Student: The target is a DUF192 domain-containing protein from Rhodobacterales: MIRAALCLLVWLTGATALWAETCREDELRLRGSGSELRFTIELAQSPEERAQGLMFRESLPRGAGMLFVFEHPQRVAFWMKNTLIPLDLIFVDQSGTVTRVHPNAIPHDETPIPGGDAVFAVLEINGGLAARYGIAPGTQMQHKVFSDGPAAWPC

The starting design is a 66-residue minibinder: DKAYEILRKNKPQWSDDPDEDVDDVEILKFKEKNGVYIIEIENKKGERARIEYTDRYLTVIKEGDQ

Structure prediction before any mutation:
Amino acid sequence: MIRAALCLLVWLTGATALWAETCREDELRLRGSGSELRFTIELAQSPEERAQGLMFRESLPRGAGMLFVFEHPQRVAFWMKNTLIPLDLIFVDQSGTVTRVHPNAIPHDETPIPGGDAVFAVLEINGGLAARYGIAPGTQMQHKVFSDGPAAWPC
Amino acid sequence: DKAYEILRKNKPQWSDDPDEDVDDVEILKFKEKNGVYIIEIENKKGERARIEYTDRYLTVIKEGDQ
Repeated sequence: MIRAALCLLVWLTGATALWAETCREDELRLRGSGSELRFTIELAQSPEERAQGLMFRESLPRGAGMLFVFEHPQRVAFWMKNTLIPLDLIFVDQSGTVTRVHPNAIPHDETPIPGGDAVFAVLEINGGLAARYGIAPGTQMQHKVFSDGPAAWPC
Repeated sequence: DKAYEILRKNKPQWSDDPDEDVDDVEILKFKEKNGVYIIEIENKKGERARIEYTDRYLTVIKEGDQ
């Protein structure tokens, strides 16, 4: 009767509540052969956002990063023009799997840093953190941007 | 003219021919808006690519790789 219907509604609403907190837009989770990592990220998805990137930033909090996201996997090369702080550049395929890491990219260095032939996203974090945390090829990322990959680590 | 300057400076690889001359490709599209350059090219074999160039990066996607 009314109590039985309320129990059915609670079951349905309870199921939806279990998914309410997964894959926050501003959070990037990483896993590998070690402990899980988390970064607070800004997304650069539009061409204009990607063109700006982290240029002219004087600092970046240790737990923060920028995730550049392209419309399709493609060949990429990055450089450190107008970039004032050392960064690790972490190249990622459409599944969210790390394929290449360029550690400690040098501020202002316009020498191209090749990322590979099928890059979907690039994570930029403070230089040295990839080595410290063990971020390497094969590390998997969780974020909604990888959902159509299909994702190696789904939301 | 600007499109060829970008191609000559960066020499992006869009074909399997390492000797392909940047000056021999045809520019099918050249567009700039807010520091984002889009260049679509075709080589002598009819192979096409789309290049996105900015202050931070260059990307290449070959036609048929989508």

Where do they meet?

Tutor: The binder's fourth strand and preceding loop form backbone hydrogen bonds with target R75, A77 and W79. Around them, the target presents aromatic F70 and F78 and charged R50, K81 and E124. All structures and binding outcomes here are predicted, not measured.

Student: What does I61L do to affinity?

Tutor: Predicted affinity increases, making this mutant the running best. Either fourth-strand residue rests against target H72 and Q74, so the benefit may arise elsewhere: binder D16 gains a salt bridge to target R75, while binder Q13 shifts its packing from R75 to target A77 and P112.

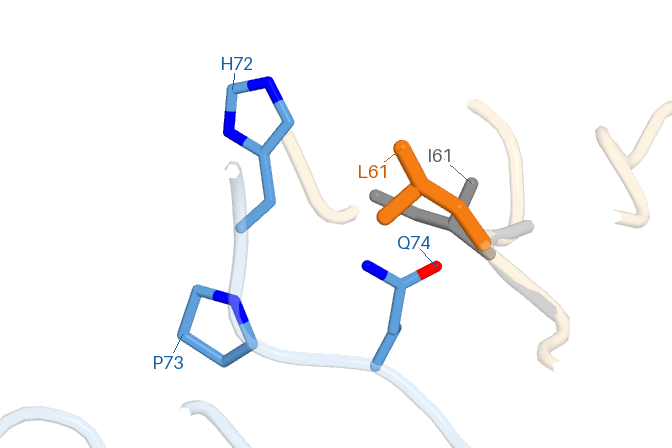
I61L beside target H72 and Q74, with the old side chain gray, the new orange and target residues blue. In every panel, a dashed line is a polar contact in that particular model; the text follows the consensus of the predictions, so the two can differ.

Student: Would R56Q bind less well than the running best?

Tutor: No, about as well in the prediction, and it is not kept. This loop residue loses its salt bridge to target E124, but a hydrogen bond to the target's K81 backbone may compensate.

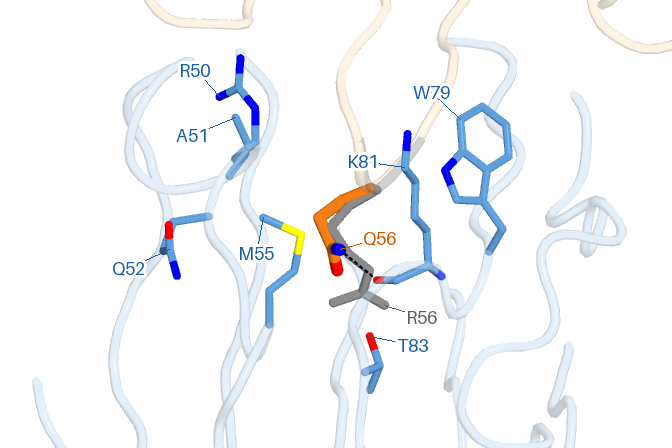
R56Q near target M55, W79 and K81.

Student: How does Q13Y affect the favourability of binding?

Tutor: It is computed to be unaffected, so glutamine stays. On the first helix, tyrosine adds contact with target P114 without evident benefit.

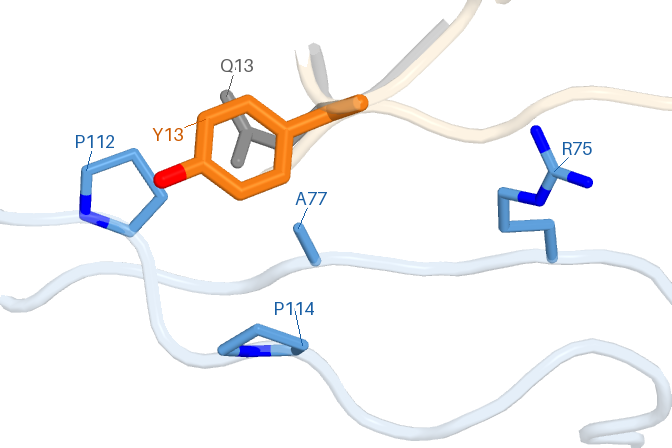
Q13Y near target A77, P112 and P114.

Student: Evaluate the effect of N34H, R56L and T59L on affinity.

Tutor: Predicted affinity decreases sharply. The leucines preserve packing but cannot make arginine's salt bridge to target E124 or threonine's fourth-strand hydrogen bond to target Q74. Either loss could matter, whereas loop position 34 only grazes the target.

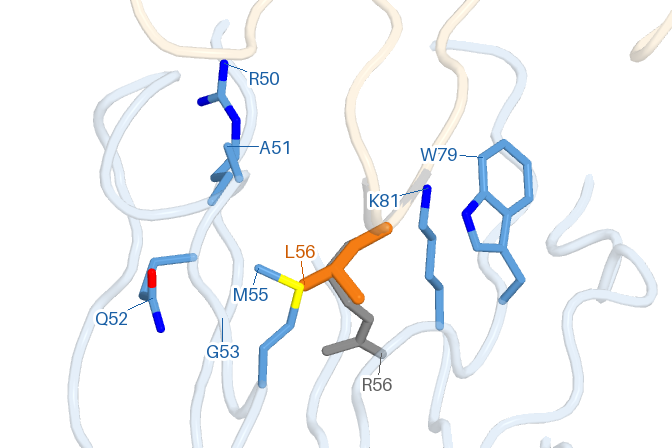
R56L near target M55 and W79.

Student: Would the S15V, E52K, L61A mutant bind less well?

Tutor: Yes, it is predicted to. On the third strand, lysine turns attraction to target R50 into likely repulsion, and alanine scarcely reaches target H72 and Q74. Loop position 15 stays peripheral.

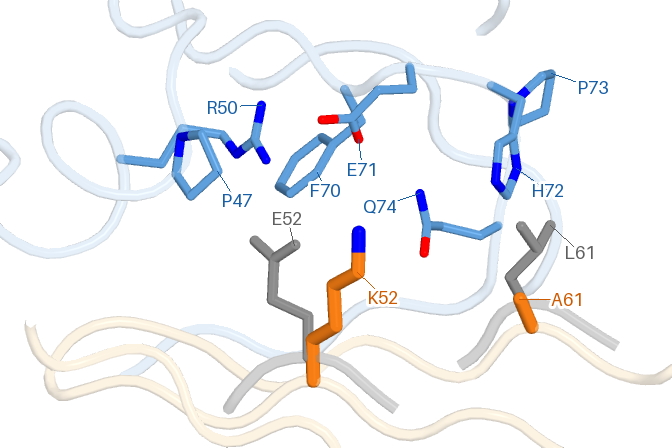
E52K and L61A near target R50, H72 and Q74.

Student: How does binding favourability respond to Y53V, R56Y and V60D?

Tutor: It goes far down in the model. Valine on the third strand loses target W79. Tyrosine reaches target F68 and F78, and aspartate pairs with target R75, so new contacts alone guarantee nothing.

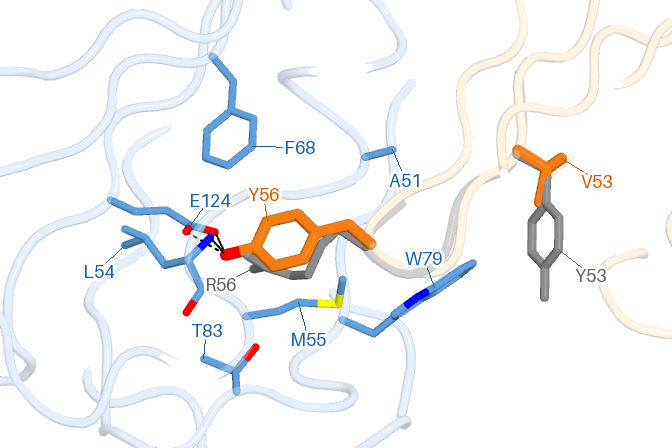
R56Y and Y53V near target F68, W79 and E124.

Student: What is the effect of L58K on affinity?

Tutor: Modelled affinity decreases. The strand's backbone bond to target A77 survives, but a charged side chain probably suits the ring of target W79 less well than leucine.

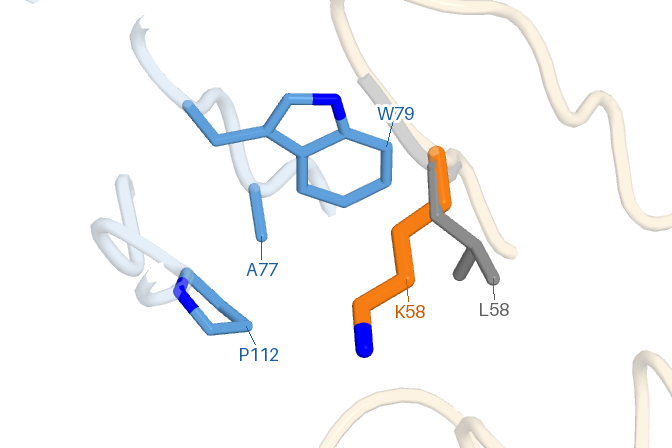
L58K near target A77 and W79.

Student: Would P12Q, D55L and Y57F weaken binding?

Tutor: No, predicted binding is similar, and the running best stands. Loop residue 55 loses its salt bridge to target K81, and strand residue 57 its hydrogen bond to target R50. Both retain their packing, which may matter more. Binder W14 takes over from P12 in bonding to target R75.

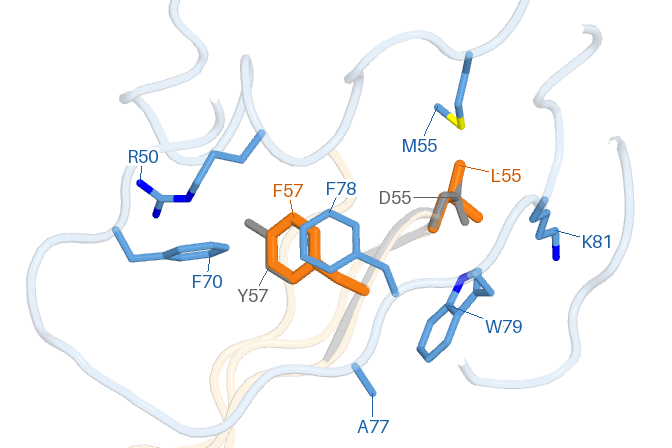
Y57F and D55L near target R50, F78 and K81.

Student: How is favourability affected by Y53F, R56N and T59M?

Tutor: It is predicted to fall steeply. Phenylalanine maintains contact with target W79, but the salt bridges to target E124 and R75 disappear, as does the hydrogen bond to target Q74. Asparagine's new bonds to the target backbone apparently cannot compensate.

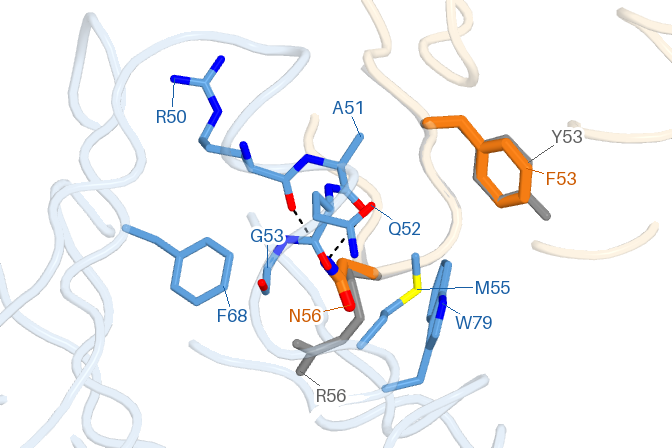
R56N and Y53F near target R50, A51, Q52 and W79.

Student: Evaluate T54K for affinity.

Tutor: Computed affinity decreases. Both third-strand residues touch target A51. Binder D55 loses packing against target K81, but other contacts form, leaving the cause unclear.

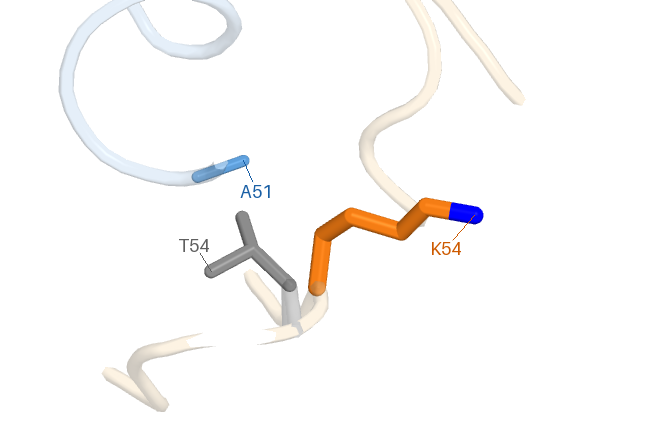
T54K beside target A51.

Student: Would the N10Y, Q13Y, T54N mutant bind less well?

Tutor: No, it is predicted to bind better, and all three substitutions join I61L in the running best. Where binder N10 only brushes target W79, Y10 lies against it and target P112. Binder Y13 adds target P114, and N54 keeps target A51. The helix's two new rings plausibly cover this nonpolar patch, though Q13Y alone makes no discernible difference.

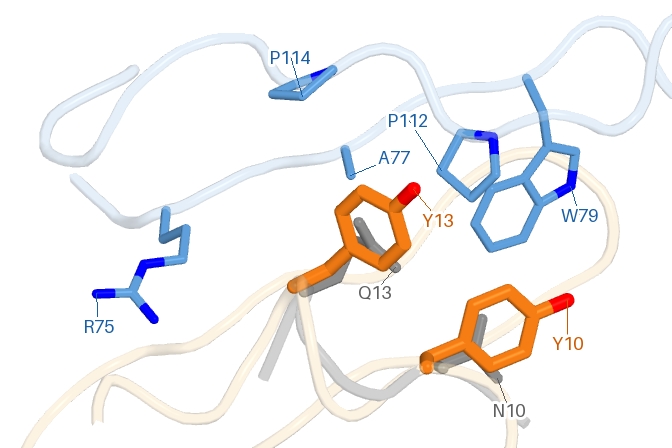
Q13Y and N10Y near target W79, P112 and P114.

Student: What happens to favourability with N54M, L58I and L61Q?

Tutor: It drops greatly in the prediction. Methionine adds target R50, isoleucine keeps target W79, and glutamine hydrogen-bonds to target H72 but leaves Q74. Binder Y10 and V60 also lose packing, suggesting a disturbed fit.

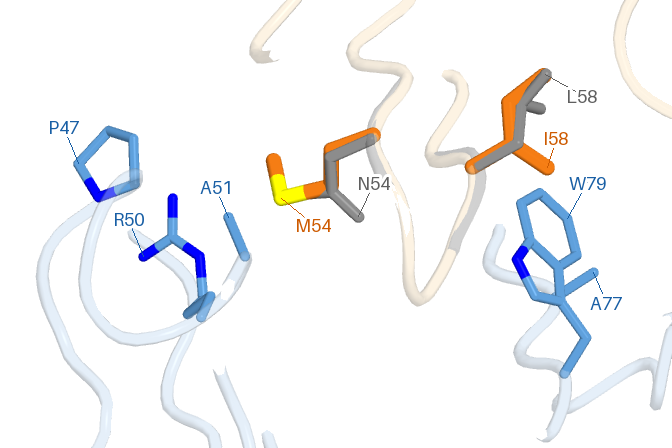
L58I and N54M near target R50, A51 and W79.

Student: What do Y53I, D55W and Y57F do to affinity?

Tutor: Predicted affinity decreases. All three positions still pack, but the salt bridges to target K81 and R50 go, along with the hydrogen bond to R50. An earlier mutant tolerates Y57F, which casts suspicion on the other two substitutions.

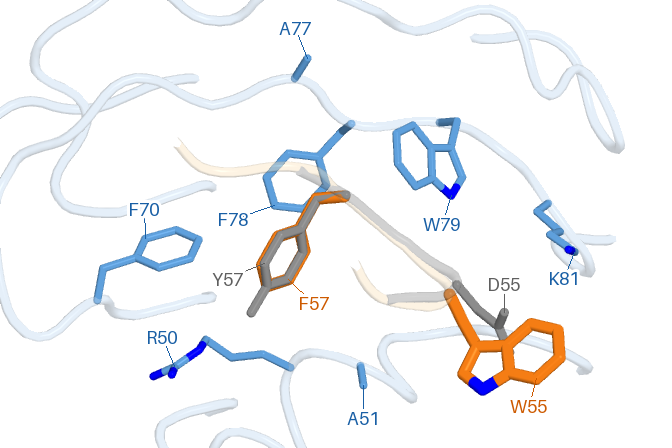
Y57F and D55W near target R50, F70 and K81.

Student: Would R56E, L58F and K62L weaken binding?

Tutor: Yes, greatly, according to the model. Glutamate puts negative charge near target E124, probably repelling it. Phenylalanine still meets target W79, but the binder's helix loses some proline contacts. Removing binder K62's charge from beside target R75 does not rescue the combination.

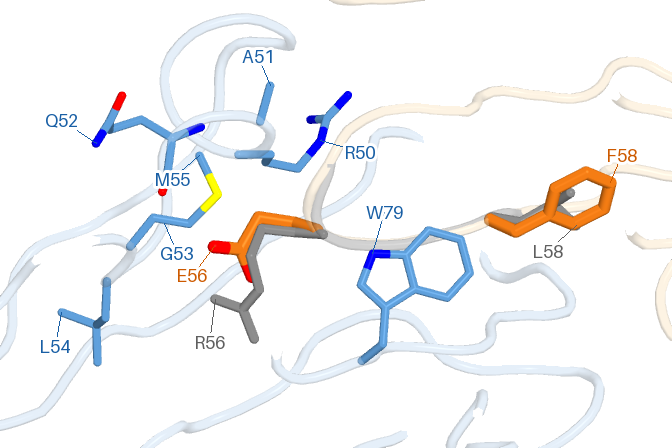
R56E and L58F near target M55 and W79.

Student: How does E52Y affect favourability?

Tutor: It is predicted to be unchanged, so glutamate stays. Tyrosine gives up the salt bridge to target R50 and merely skims target Q74, suggesting that bridge is dispensable.

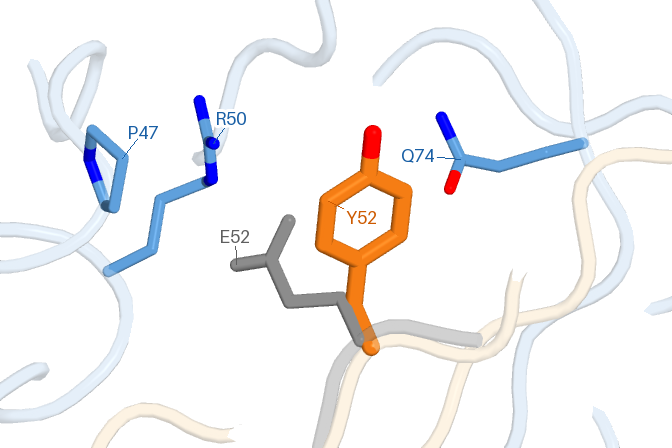
E52Y near target R50 and Q74.

Student: Evaluate D55S, R56L and L58N together.

Tutor: Expected affinity decreases greatly. Their backbone bonds persist, but the loop loses its salt bridges to target K81 and E124, and polar asparagine replaces leucine against target W79. Each could contribute.

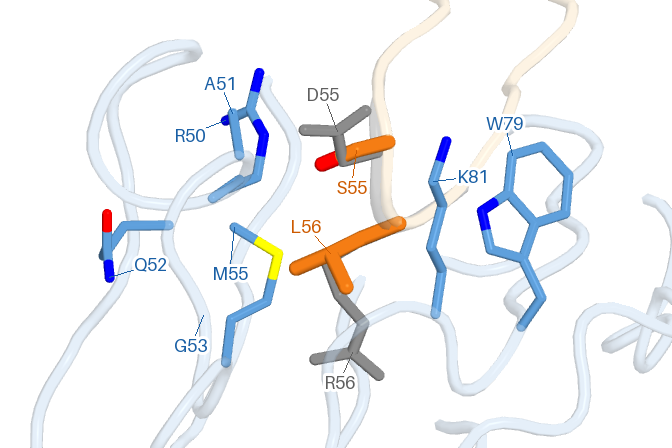
R56L and D55S near target M55, W79 and K81.

Student: Would L58Y bind less well than the running best?

Tutor: Yes, less well in the prediction. Tyrosine keeps leucine's contacts, but binder Y13 loses target A77. The larger ring may crowd the neighbouring helix.

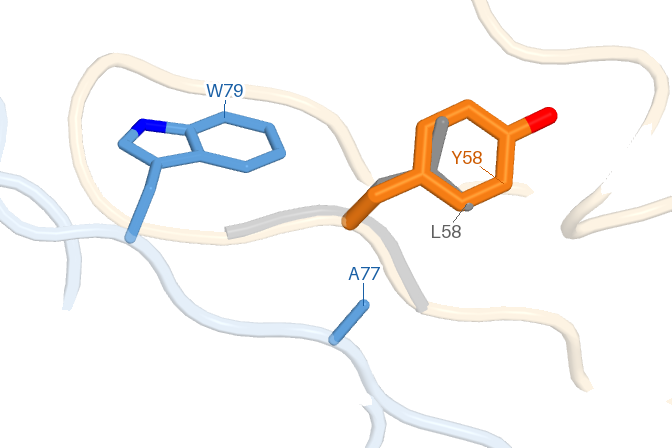
L58Y near target A77 and W79.

Student: How is favourability affected by V36H?

Tutor: It is unaffected in the model, and valine stays. Both touch target P47 from the second strand, so this position seems permissive.

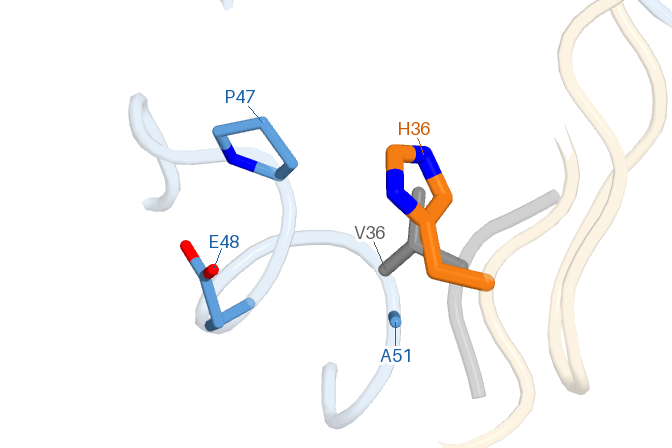
V36H near target P47 and E48.

Student: What do W14D, R56Y and T59S do to affinity?

Tutor: Predicted affinity decreases. Tyrosine packs widely but trades the salt bridge to target E124 for a hydrogen bond. Serine still bonds to target Q74 but, lacking threonine's methyl, loses target F70 and V76. On the binder's helix, residue 14 loses target R75 and Y13 loses its packing. The blame cannot be separated.

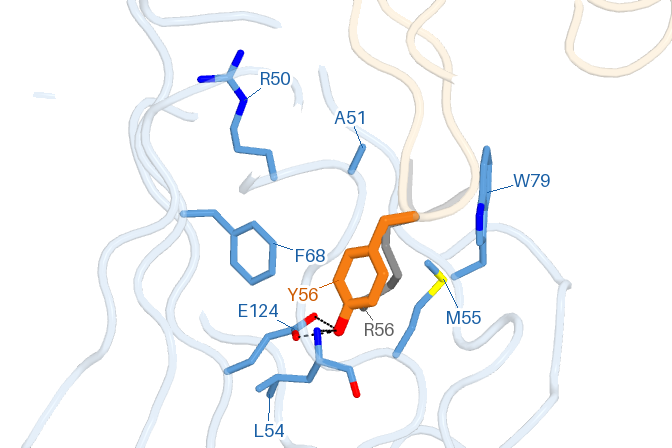
R56Y near target L54, F68 and E124.

Student: Which design is best overall?

Tutor: The one carrying N10Y, Q13Y, T54N and I61L, with a confidently modelled interface and far better predicted binding than the start: DKAYEILRKYKPYWSDDPDEDVDDVEILKFKEKNGVYIIEIENKKGERARIEYNDRYLTVLKEGDQ

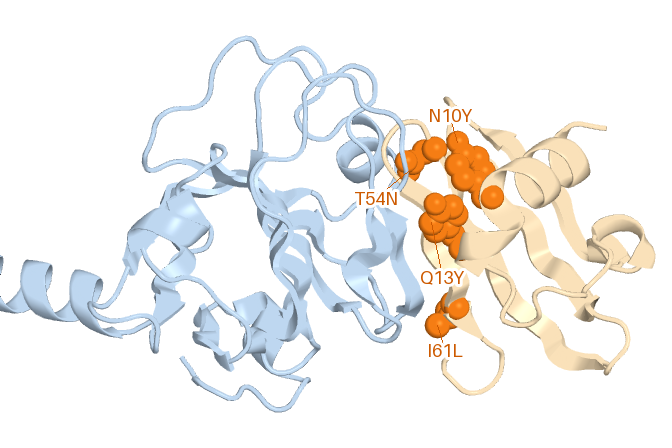
The final complex, with the target pale blue, the binder pale orange and substituted side chains as orange spheres.

Student: What does this target want from a binder?

Tutor: The predictions favour backbone pairing from binder positions 56, 58 and 60 to target W79, A77 and R75. Along that strand they favour leucine at 58 and 61, an aromatic ring at 57 against target F70 and F78, and probably threonine at 59, which both packs and hydrogen-bonds. Binder Y53 adds cover for target W79, and tyrosines at 10 and 13 with asparagine at 54 are favoured as a set. At 56, arginine or glutamine serves, while 36 and 52 allow some variation.

They disfavour lysine at 54, and lysine or tyrosine at 58. Less certainly, since the evidence comes from combined substitutions, they argue against hydrophobic or acidic residues at 56, larger nonpolar ones at 59, and smaller ones at 53 or 61.